# Fitting a minibinder to a Roadblock/LAMTOR2 domain

How can a small protein hold a surface where oily and charged side chains lie close together? Covering the oily ones is favorable, but taking water away from the charged ones costs energy unless the binder offers something in return. That is the problem posed by our target, a Roadblock/LAMTOR2 domain-containing protein from a Caldisericota bacterium. All structures and binding effects here are computed, and none has been checked by experiment.

Target sequence: MGKEEVLNEIINIPGVVGAVLYSNDLEDHMAKLTLDIDEKVLGGLGVSIIGFWEEIASSLEMGDIEEMIVETKRGRFLIYKILNYVLIILTTKAGNLGTIKYNLNKVIKQLRSTY

Starting binder, 94 residues: DEIEIEFEKEDGKFYIYLELESDGDLKAAKKALRRFKKFIKKQLKENGLDNDEILEKLDDVFDAFMEAVEQLADNDDDFDDDDFFFIIRIKFKR

Mutations are always in the binder, and each mutant is made from and compared with the best design so far, the current lead.

## 1. Lys13Tyr, Asp83Pro and Lys93Arg

Q: What follows from Lys13Tyr in strand 2, Asp83Pro in a loop and Lys93Arg in strand 3?

A: Computed binding goes up sharply, making this the current lead. The starting design has no reliable placement on the target. Now Arg93 pairs backbones with target Asp64 and forms a salt bridge with target Glu66, while Tyr13 and Pro83 only graze the target. No single mutation can take the credit.

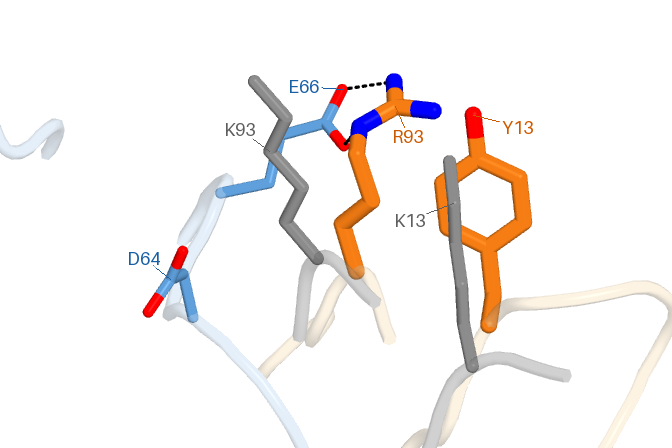
Lys93Arg and Lys13Tyr with target Asp64 and Glu66; old side chains are gray, new ones orange and target residues blue. Throughout, dashed lines are the polar contacts of just the one model drawn; the description keeps to bonds found in a majority of the models.

## 2. Leu49Phe

Q: Does a binder loop suit the aromatic ring of Leu49Phe?

A: Predicted affinity is lower, so leucine stays. The ring keeps target Leu60 and adds Ser59, but binder Gln71 stops packing against target Asp38. The extra bulk may shift the binder.

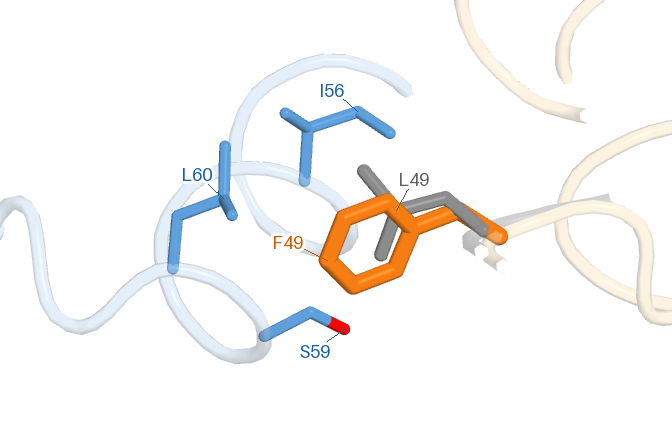
Leu49Phe with target Ile56, Ser59 and Leu60.

## 3. Lys57Arg and Lys91Met

Q: What about Lys57Arg in helix 2 with Lys91Met in strand 3?

A: The modelled interface deteriorates, and neither is kept. Arg57 gains a salt bridge to target Glu55 but leaves Phe52. Met91 preserves backbone bonds to target Glu66 and Glu67 and adds packing, though it removes a positive charge beside these acids.

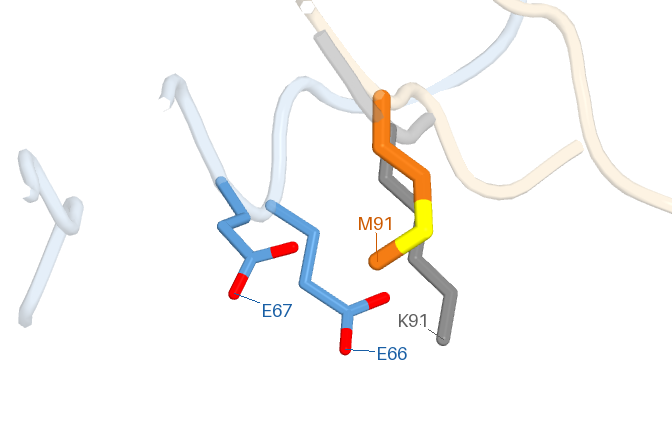
Lys91Met with target Glu66 and Glu67.

## 4. Leu44Glu

Q: How does helix 1 respond to Leu44Glu?

A: Computed binding goes down steeply, and the mutant is dropped. Leucine lies against target Phe52; with glutamate, no dependable binding arrangement emerges. Burying a charge in this oily spot is probably too costly.

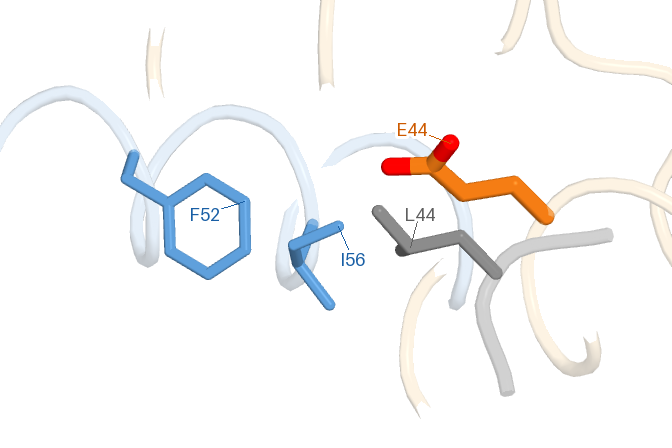
Leu44Glu, laid onto the earlier design's pose, with target Phe52 and Ile56.

## 5. Asn75Gln and Phe79Trp

Q: What happens when Asn75Gln in helix 2 and Phe79Trp in the following loop add size?

A: Predicted affinity is higher, and both carry forward. Gln75 keeps the hydrogen bond to target Asp36's backbone and adds packing there. Trp79 covers target Arg74 as well as Lys73, plausibly because a broad ring suits their long side chains. Either mutation could be responsible.

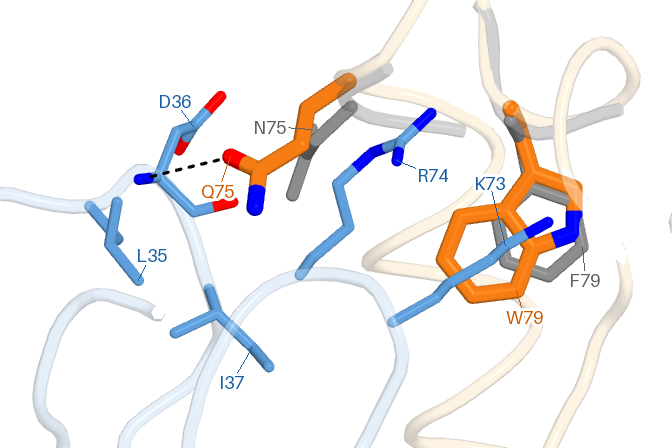
Phe79Trp and Asn75Gln with target Asp36, Lys73 and Arg74.

## 6. Lys57Tyr

Q: What does Lys57Tyr do in helix 2?

A: The modelled interface improves, so tyrosine joins the current lead. Where lysine meets only target Phe52, the ring spans Ser48, Gly51, Phe52 and Glu55. Glycine has no side chain, which probably leaves room for a flat ring on the target helix.

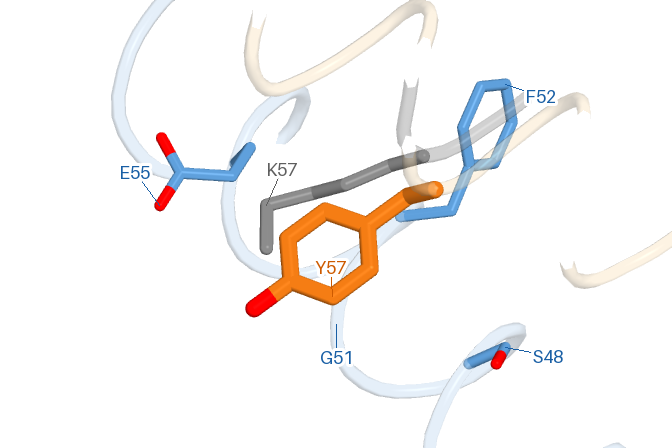
Lys57Tyr with target Ser48, Gly51, Phe52 and Glu55.

## 7. Leu18Ile and Gln75Arg

Q: How do Leu18Ile in strand 2 and Gln75Arg in helix 2 fare?

A: Predicted affinity is much lower, and both are discarded. Ile18 still touches target Trp53, but Arg75 loses glutamine's hold on target Asp36 and finds no lasting partner. That loss is a likely cause, though isoleucine may contribute.

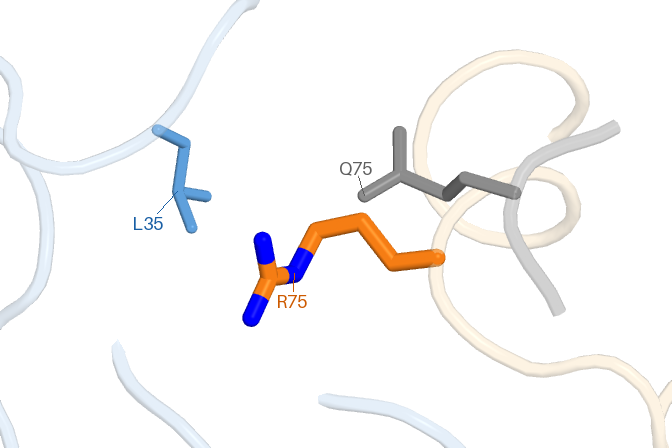
Gln75Arg with target Leu35, the old binder laid onto the new pose.

## 8. Val61Ile

Q: Does the extra carbon of Val61Ile matter in helix 2?

A: Computed binding is essentially unchanged, and valine stays. Isoleucine reaches beyond target Ser48 and Ile49 to Leu45 and Phe52, but binder Glu67 and Gln71 lose their contacts farther along the helix. Gains and losses may cancel.

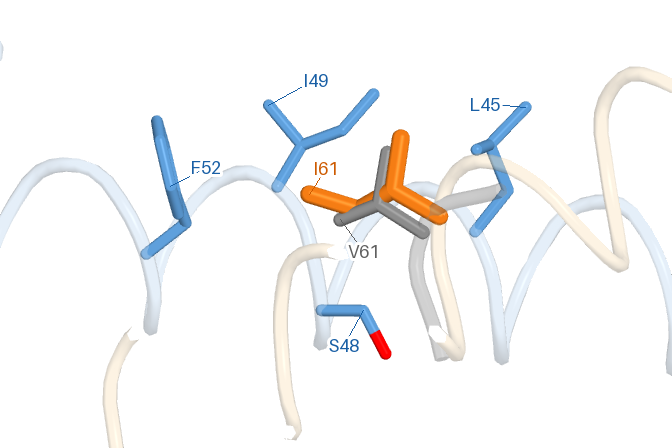
Val61Ile with target Leu45, Ser48, Ile49 and Phe52.

## 9. Tyr57Lys, Ile88Trp and Arg89Tyr

Q: What if Tyr57Lys in helix 2 accompanies Ile88Trp and Arg89Tyr in strand 3?

A: The modelled interface deteriorates, and the current lead stands. Lys57 misses target Ser48, while Trp88 trades target Met68 for Ile49 and Trp53. Tyr89 keeps the backbone pairing with target Ile69 but, being uncharged, loses the salt bridge to Glu71. These effects cannot be separated.

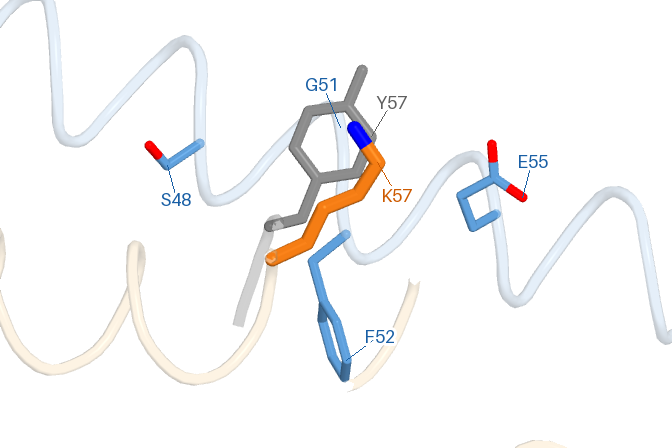
Tyr57Lys with target Ser48, Gly51, Phe52 and Glu55.

## 10. Tyr57Val

Q: How does a compact side chain, Tyr57Val, serve helix 2?

A: Computed binding goes down, so tyrosine remains. Valine retains target Phe52 but gives up Ser48, Gly51 and Glu55, suggesting that this position needs reach as well as hydrophobicity.

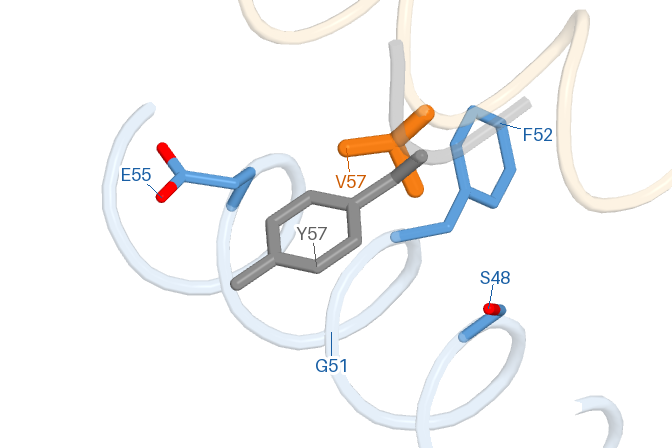
Tyr57Val with target Ser48, Gly51, Phe52 and Glu55.

## 11. Phe14Ile

Q: What comes of removing a ring from strand 2 with Phe14Ile?

A: Predicted affinity is higher, and isoleucine is kept. Both side chains rest against target Met62, so the contacts do not explain the gain.

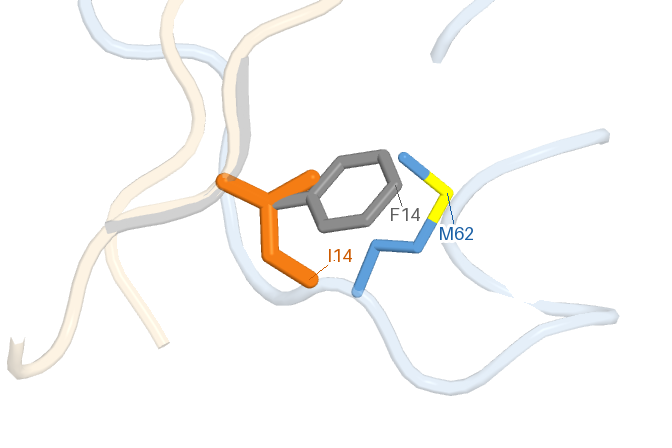
Phe14Ile with target Met62.

## 12. Leu49Ala, Asp60Arg and Ile88Phe

Q: How do Leu49Ala in a loop, Asp60Arg in helix 2 and Ile88Phe in strand 3 combine?

A: The modelled interface deteriorates greatly, and none is retained. Ala49 still meets target Leu60, and Arg60 loses only a glancing contact with target Ser48. Phe88 keeps target Val70 but leaves Met68, while binder Lys91 loses its salt bridge to target Glu66. The ring may unsettle the strand, but it is not tested alone.

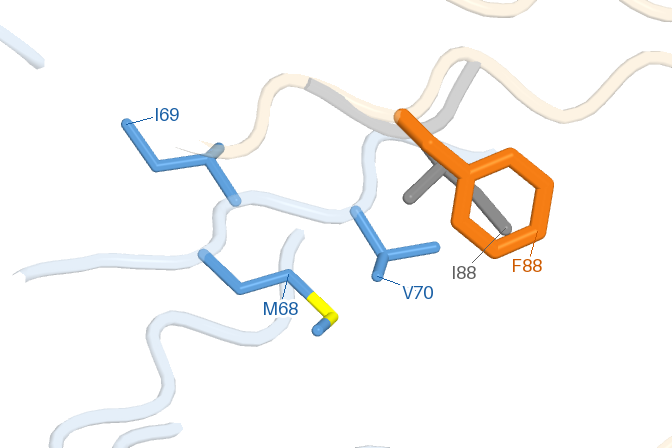
Ile88Phe with target Met68, Ile69 and Val70.

## 13. Ile54Leu, Phe85Ala and Ile88Trp

Q: What about Ile54Leu in helix 2 with Phe85Ala and Ile88Trp in strand 3?

A: Predicted affinity is far lower, so the mutant is set aside. Leu54 adds target Ile56, but the small Ala85 loses target Thr72. Trp88 again leaves target Met68, and binder Lys91's salt bridge breaks. Rings at position 88 look suspect, although other mutations always accompany them.

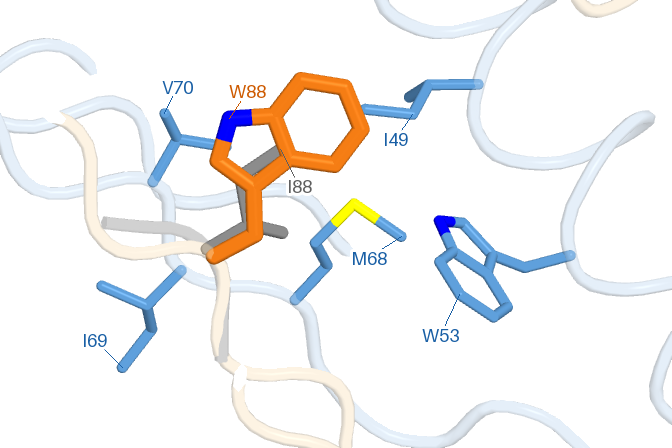
Ile88Trp with target Ile49, Trp53, Met68 and Val70.

## 14. Gln75His and Arg89Glu

Q: What do Gln75His in helix 2 and the charge reversal Arg89Glu in strand 3 bring?

A: Computed binding goes down, and neither carries forward. His75 still hydrogen-bonds to target Asp36. Glu89 keeps its backbone pairing but loses the salt bridge to target Glu71, which probably prefers a positive neighbor.

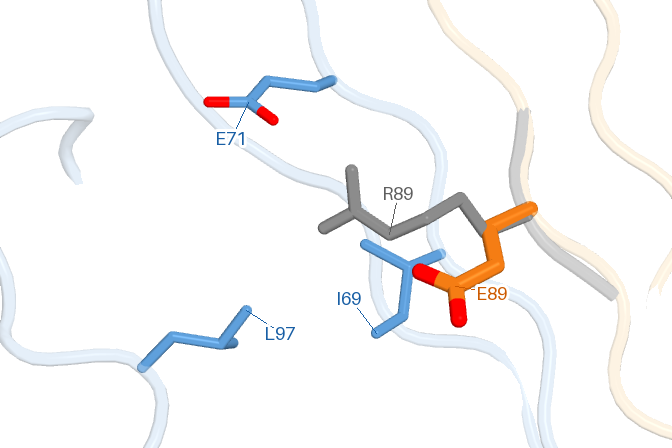
Arg89Glu with target Ile69, Glu71 and Leu97.

## 15. Leu44Val and Arg94Tyr

Q: Where do Leu44Val in helix 1 and Arg94Tyr at the chain's end take the design?

A: Predicted affinity is much lower, leaving the current lead in place. Leucine nestles against target Phe52 and Ile56, whereas the shorter valine merely brushes Ile56. Position 94 hardly meets the target either way, so lost packing at 44 is the likelier cause.

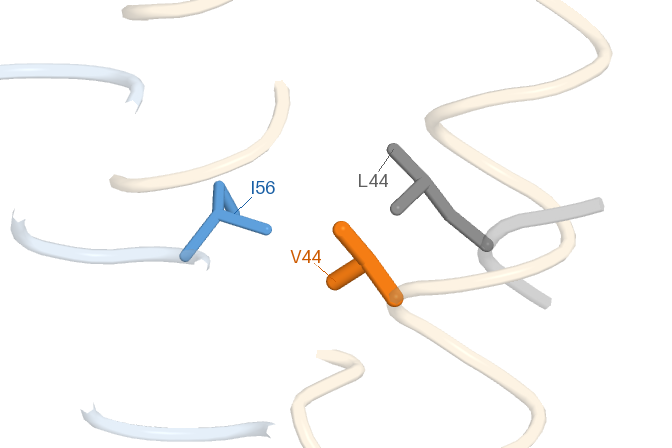
Leu44Val with target Ile56, the old binder laid onto the new pose.

## 16. Ala64Asn

Q: How does helix 2 take to the polar Ala64Asn?

A: Computed binding goes up, and this becomes the current lead. Asparagine keeps target Leu45 and reaches Gly44, while binder Val61's backbone gains a hydrogen bond to target Ser48. Asn64 itself shows no hydrogen bond to the target, so the benefit may come from fit.

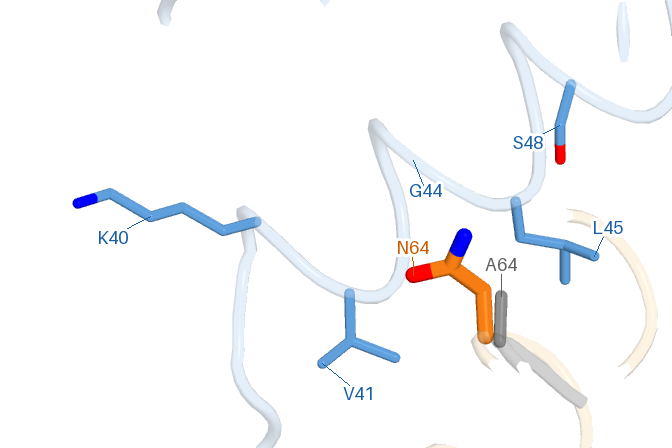
Ala64Asn with target Gly44, Leu45 and Ser48.

## 17. Phe85Tyr

Q: What does the added hydroxyl of Phe85Tyr do in strand 3?

A: Predicted affinity holds about level, and phenylalanine stays. Both rings lie against target Thr72 and Lys73. Tyrosine adds a hydrogen bond to Thr72's backbone, which may only repay the cost of shedding water.

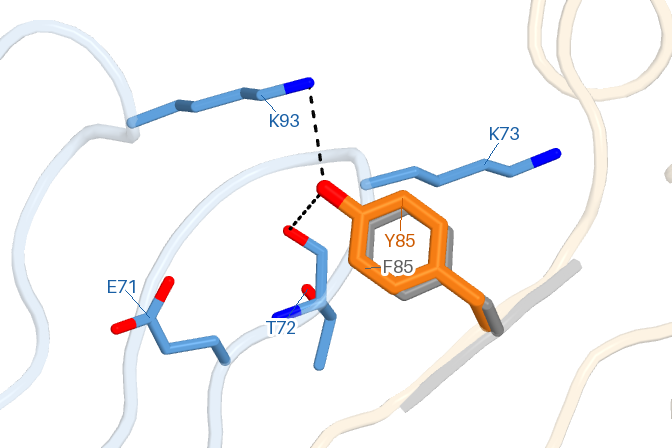
Phe85Tyr with target Glu71, Thr72 and Lys73.

## What this target wants

The best design overall is mutant 16, with far higher predicted affinity than the start. It carries Lys13Tyr, Phe14Ile, Lys57Tyr, Ala64Asn, Asn75Gln, Phe79Trp, Asp83Pro and Lys93Arg.

Final sequence: DEIEIEFEKEDGYIYIYLELESDGDLKAAKKALRRFKKFIKKQLKENGLDNDEILEYLDDVFDNFMEAVEQLADQDDDWDDDPFFFIIRIKFRR

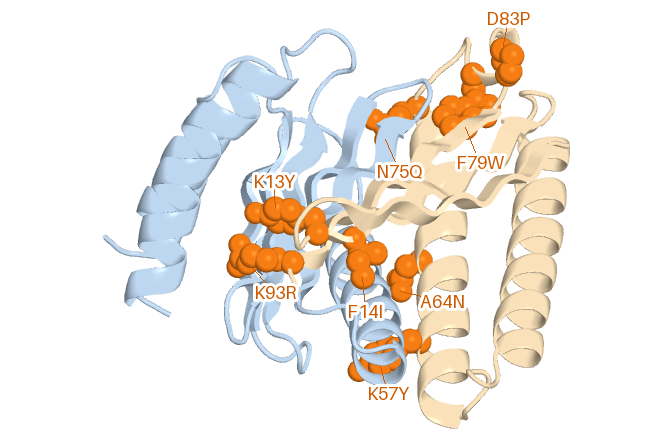
The final complex, with the target pale blue, the binder pale orange and side chains that differ from the start as orange spheres.

Along the target strand from Asp64 to Glu71, the predictions favor backbone pairing with binder strand 3. Its positive Arg89, Lys91 and Arg93 meet target Glu71 and Glu66, while the alternating hydrophobic Ile88, Ile90 and Phe92 cover target Val70, Met68 and Trp53.

Against the target helix, they favor leucine at binder position 44, a broad tyrosine at 57 and asparagine at 64. At the target's loops, they favor binder Gln75 and Trp79 as a pair.

The predictions argue against a charge at binder position 44, a ring at 49 and valine at 57. Less certainly, they discourage shortening 44, arginine at 75, aromatics at 88 and removing the positive charge at 89. Added contacts alone do not guarantee higher predicted affinity, so weigh each against what is lost elsewhere.